Point mutations in a nanobody designed against a GNAT family acetyltransferase

The target was a GNAT family acetyltransferase from the Terrabacteria group.

Target sequence: MLIREIEERDNQQVEHLIRTCLIEFGANKPGTAWTDPHLGDFYHLYQNAGSKYWVVEQDSTVVAGCGIGPIDGYPLICELQKMYAFQETRGTGISSELLHVVLNYAKDHYEQCYLETLSNMTAANKFYAKNGFIVLDKPLNGSEHYACDTWYLKTL

Starting nanobody, numbered sequentially along the chain: EVQLVESGGGLVQPGGSLRLSCAASGFTYFPFFIIGWVRRAPGKGEELVAWINPYEGITDYADSVKGRFTISADISKNTAYLQMNSLRVEDTAVYYCAKEDDGFFDEFDHWGQGTLVTVSS

All structures and binding effects described here were predicted by computation, and none was measured experimentally.

The first step was E100Q in CDR3, where Glu100 formed a salt bridge with target Lys130. Predicted binding was essentially unchanged, and the starting design was retained. Gln100 hydrogen-bonded to the same lysine, suggesting that a neutral polar partner could stand in for the charge.

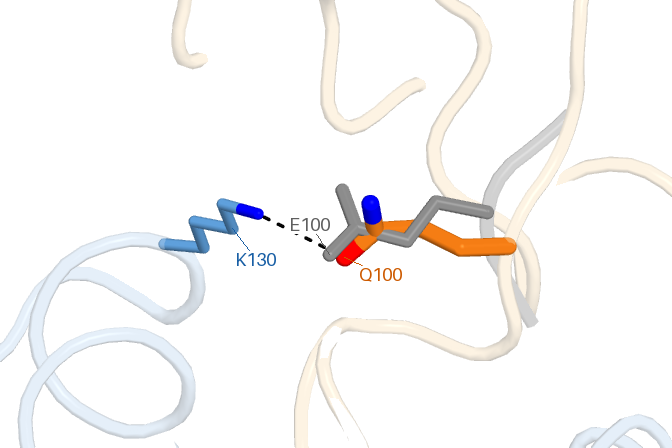
E100Q beside target Lys130, with the old side chain gray, the new one orange and the target blue. Each close-up shows one of several predicted models, with close polar atoms joined by dashes; a bond that most other predictions lack is treated as absent in the text.

I58Y replaced a CDR2 isoleucine that only grazed the target from Ala129 to Gly132. The variant scored below the starting design and was set aside. It could not be placed reliably on the target, perhaps because this edge of the interface had little room for a ring.

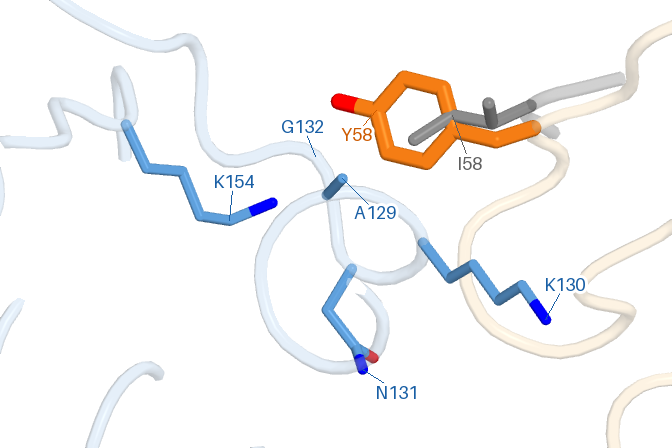
I58Y with target Ala129 to Gly132 and Lys154.

G103M added a side chain in CDR3, where Gly103 made only faint contact with target Ala123 and Phe127. Predicted affinity was higher, and the variant became the best design so far. Met103 lay against target Met83, Ala124, Phe127 and Tyr128, and formed a main-chain hydrogen bond with Ala124. Its flexible, nonpolar side chain probably filled a hydrophobic patch that glycine had left vacant. Neighboring contacts also changed, with binder Asp102 leaving target Ser95 and meeting Arg90.

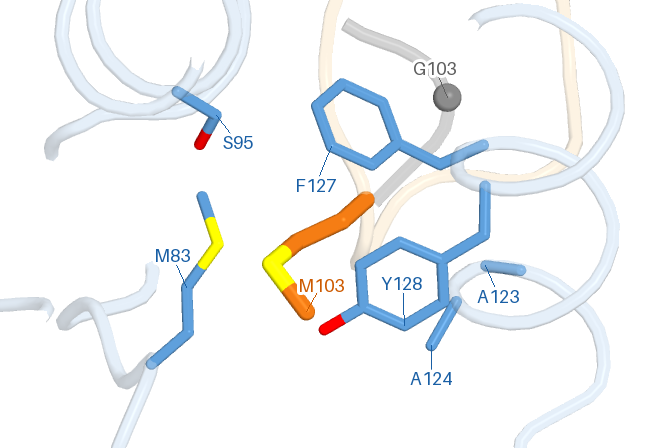
G103M with target Met83, Ala124, Phe127 and Tyr128, the old binder overlaid on the new pose.

With Met103 in place, E56G removed a CDR2 side chain that rested against target His100 and Asn131 and formed a salt bridge with Lys154. Computed binding went down sharply, and Glu56 was kept. No dependable complex emerged, but glycine would have given up the charge pair and might have loosened the loop.

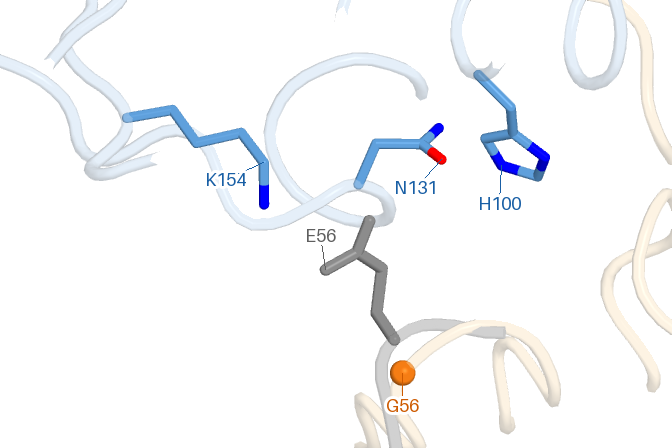
E56G near target His100, Asn131 and Lys154.

The next mutation, F104R, changed a CDR3 phenylalanine that now lay against target Phe25, Tyr84 and Ala85. It scored far below the best design so far. The binding mode was uncertain, though these largely nonpolar surroundings would likely have been a poor home for a charge.

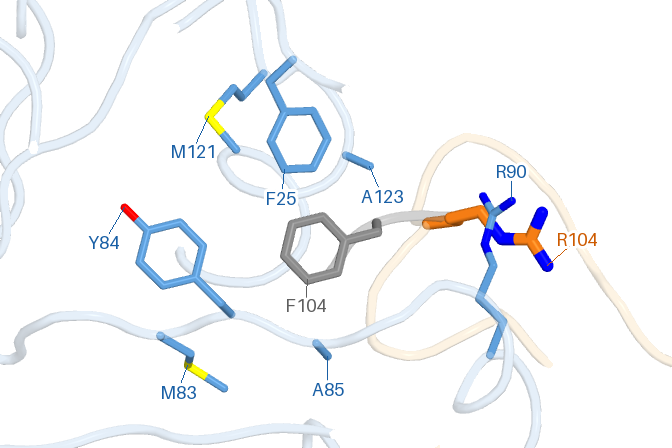
F104R overlaid on the earlier pose, with target Phe25, Tyr84, Ala85 and Arg90.

In CDR2, Y55Q replaced a tyrosine that contacted target His100 and hydrogen-bonded to Asn104. Predicted affinity stayed about the same, and the mutation was not carried forward. Gln55 merely brushed target His100, so the tyrosine's contacts apparently contributed little.

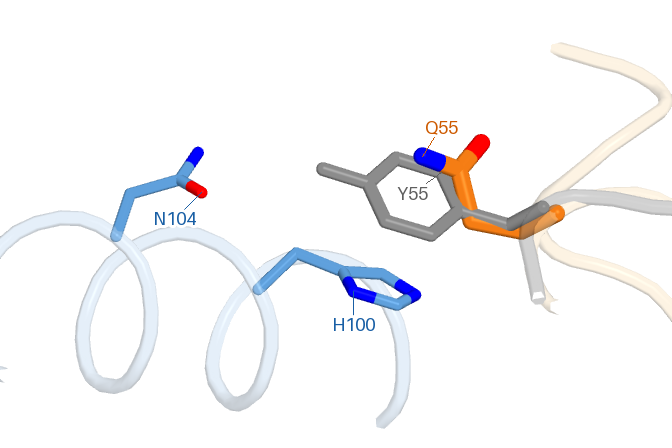
Y55Q beside target His100 and Asn104.

E56L returned to the glutamate that touched target His100 and Asn131 and paired with Lys154. Predicted binding was greatly reduced, and the variant had no well-defined placement. Since neither leucine nor glycine could substitute, the carboxylate probably mattered more than bulk.

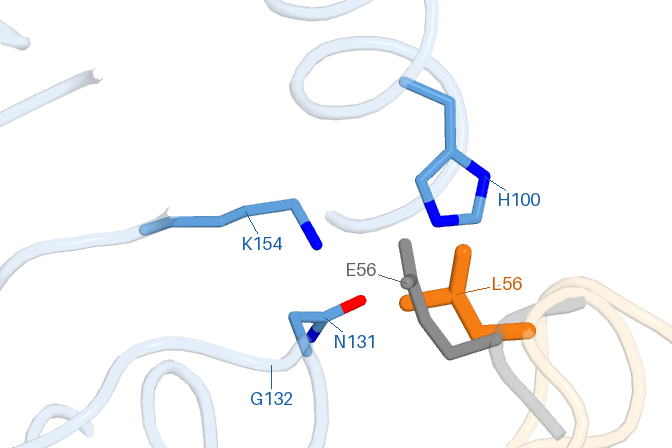
E56L with target His100, Asn131 and Lys154.

F33T exchanged a CDR1 phenylalanine lying over the target loop at Thr92 and Gly93. This mutation was expected to hurt binding. Its contacts could not be assigned, but a short, branched threonine may have been unable to cover the backbone at a glycine as a flat ring can.

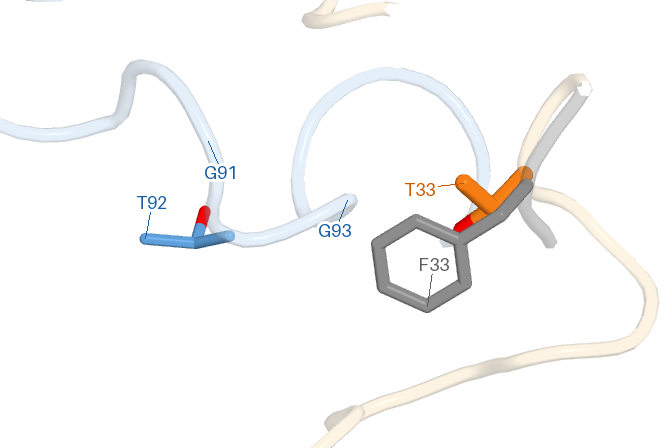
F33T at target Gly91, Thr92 and Gly93.

I58H altered the CDR2 isoleucine, which in the best design so far leaned on target Asn131. Predicted affinity was much lower, with no trustworthy model of the complex. As with tyrosine, a ring bearing polar atoms may have fitted poorly in place of a compact aliphatic group.

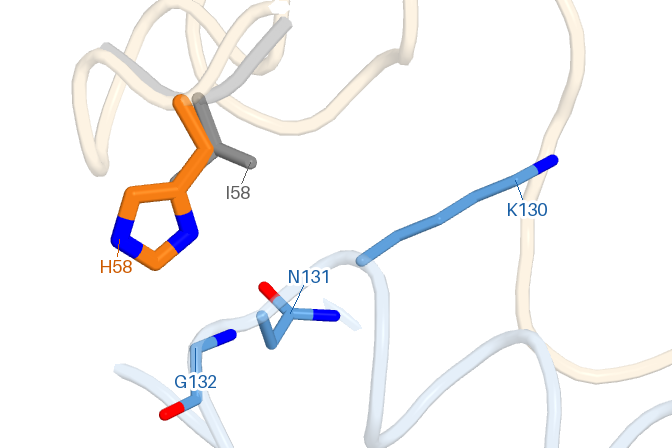
I58H near target Lys130, Asn131 and Gly132.

F104V put valine in place of the CDR3 ring that met target Phe25, Tyr84 and Ala85. Computed binding went down steeply, and the nanobody's position was left in doubt. Taken with the arginine result, this suggested that the site needed size or aromatic shape as well as nonpolar character.

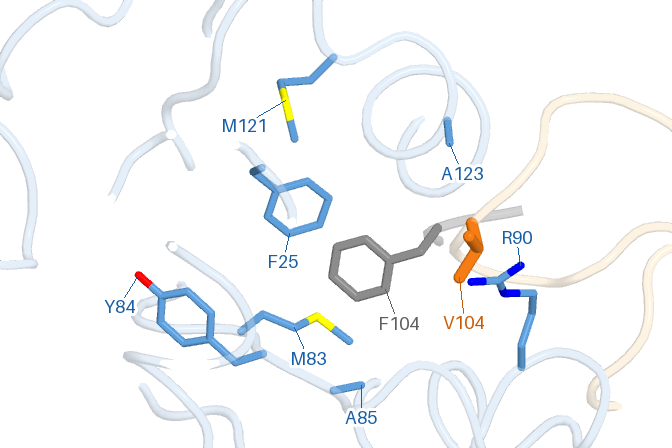
F104V among target Phe25, Met83, Tyr84 and Ala85.

D106Y changed a CDR3 aspartate lying against a target helix at Ala123 and Lys126. The variant scored below the best design so far and yielded no reliable structure. Asp106 had formed a salt bridge with target Lys126 in the starting design, so the loss of negative charge was a plausible cause.

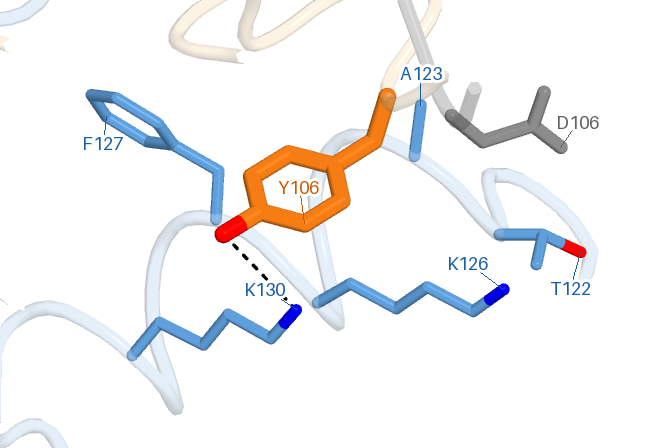
D106Y with target Ala123, Lys126 and Lys130.

D106L placed leucine at the same position, again replacing the aspartate next to target Ala123 and Lys126. Predicted binding was strongly reduced. The new contacts were uncertain, but both substitutions were consistent with a preference for a small acidic residue near target Lys126 and Lys130.

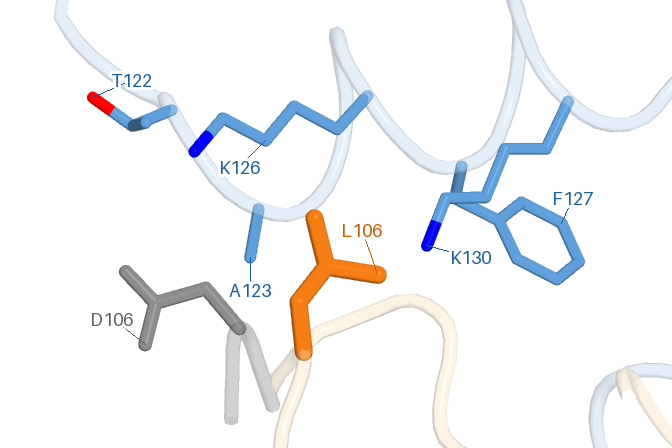
D106L with target Ala123, Lys126 and Lys130.

The following step, W51Q, replaced a CDR2 tryptophan that rested against target Lys130. Predicted affinity was far lower, and no convincing complex was obtained. The indole may have supported both the lysine's aliphatic stem and the nanobody's own loops in a way that glutamine could not.

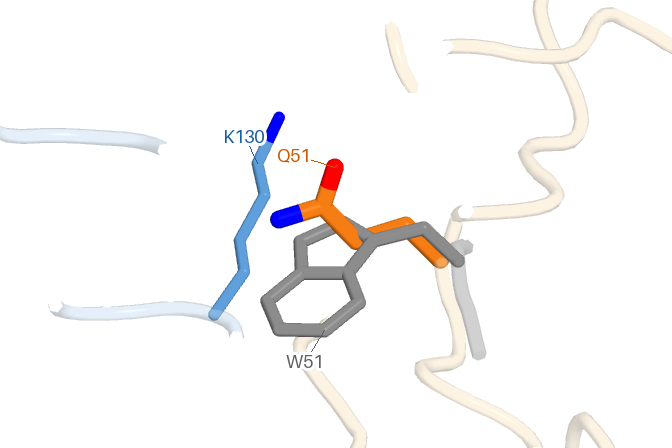
W51Q beside target Lys130.

I58E introduced an acid where isoleucine touched target Asn131. It was expected to hurt considerably, and its binding geometry remained unresolved. Tyrosine, histidine and glutamate had all scored below isoleucine, which pointed to a need for a compact nonpolar side chain despite the modest target contact.

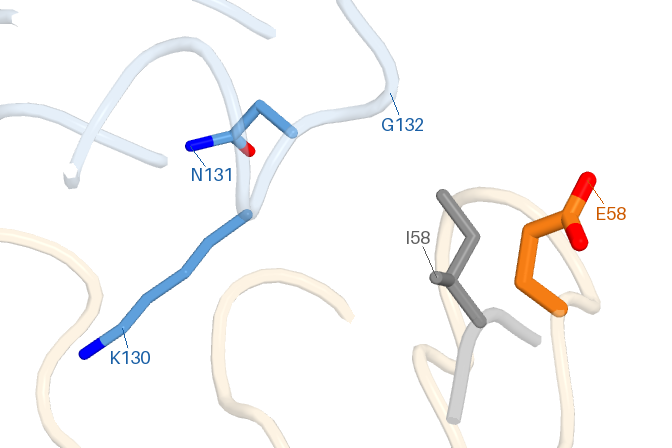
I58E near target Lys130, Asn131 and Gly132.

D101L replaced a CDR3 aspartate that contacted target Gly91 and Gly93 and hydrogen-bonded to the Gly93 backbone. Predicted binding was improved, and the mutation joined G103M in the best design so far. Leu101 lay against target Gly91. Nearby, binder Phe104 gained contact with target Ser95, Ala123 and Phe127, while binder Met103 withdrew from target Met83 and Ala124. The gain may have come from this repacking, or from no longer having to strip water from a carboxylate.

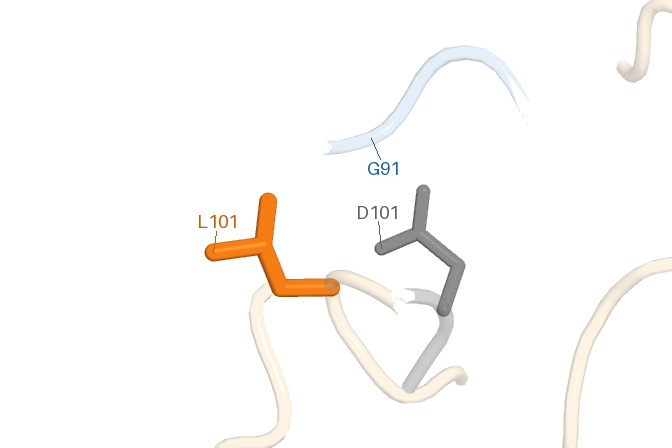
D101L beside target Gly91, the old binder overlaid on the new pose.

On this double mutant, K99G removed a CDR3 lysine that had no consistent contact with the target. Computed binding went down, and Lys99 was kept. The nanobody shifted, and although its Met103 regained target Met83 and Ala124, its Phe32 and Ile58 lost their packing against target Ser96 and Asn131, respectively. The hydrogen bond from binder Glu56 to target His100 also disappeared. Lys99 may therefore have acted indirectly, by holding CDR3 in shape.

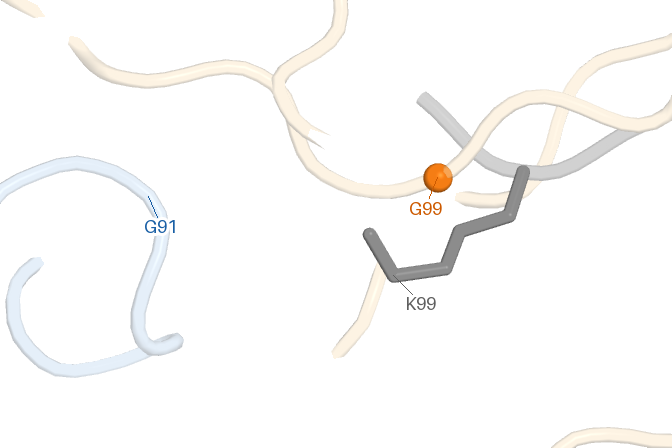
K99G with target Gly91.

N53Y changed a CDR2 asparagine that hydrogen-bonded to target Asn131 and the backbone of Lys130. The variant scored far below the best design so far and could not be positioned with confidence. Tyrosine was probably too large to reproduce these close polar contacts.

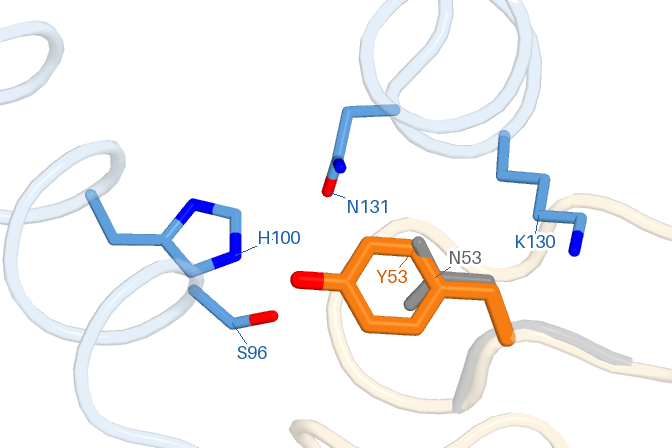
N53Y overlaid on the earlier pose, with target Ser96, His100, Lys130 and Asn131.

Y29R replaced a CDR1 tyrosine that made no persistent target contact. Predicted affinity was much higher, and the mutation was kept. Arg29 formed a salt bridge with target Glu97, hydrogen-bonded to the Thr92 backbone and lay along Gly93, Ile94 and Glu97. Its length and positive charge likely let it engage an acidic site that tyrosine had left unused.

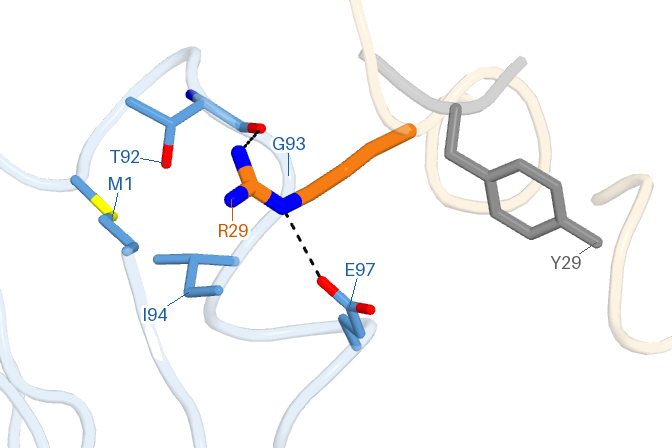
Y29R with target Thr92, Gly93, Ile94 and Glu97.

The best design overall carried Y29R, D101L and G103M, and scored far above the starting nanobody. Its sequence was: EVQLVESGGGLVQPGGSLRLSCAASGFTRFPFFIIGWVRRAPGKGEELVAWINPYEGITDYADSVKGRFTISADISKNTAYLQMNSLRVEDTAVYYCAKELDMFFDEFDHWGQGTLVTVSS

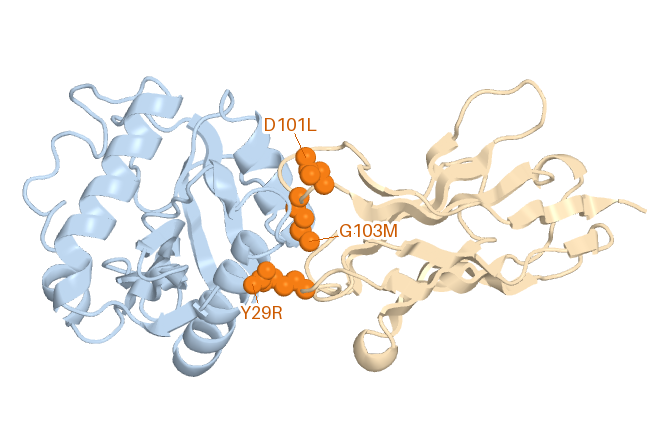
The whole final complex, with the target pale blue, the binder pale orange and the side chains that differ from the start as orange spheres.

Overall, the predictions favored a binder that matched the target's charges, with arginine at position 29 for target Glu97, glutamate at 56 for target Lys154 and aspartate at 106 for target Lys126 and Lys130. They also favored large nonpolar side chains, with binder Met103 and Phe104 around target Phe127, and binder Phe33 and Leu101 on the target loop from Gly91 to Gly93. In CDR2, the small hydrogen-bonding Asn53 and the aliphatic Ile58 suited the surface around target Asn131. Binder Trp51 and Lys99 were worth retaining, possibly as structural supports, whereas binder positions 55 and 100 tolerated glutamine. The changes to avoid, according to the predictions, were removing the acids at 56 or 106, replacing the rings at 33, 51 or 104 with smaller or charged groups, enlarging 53, placing a polar ring or an acid at 58, and putting glycine at 99.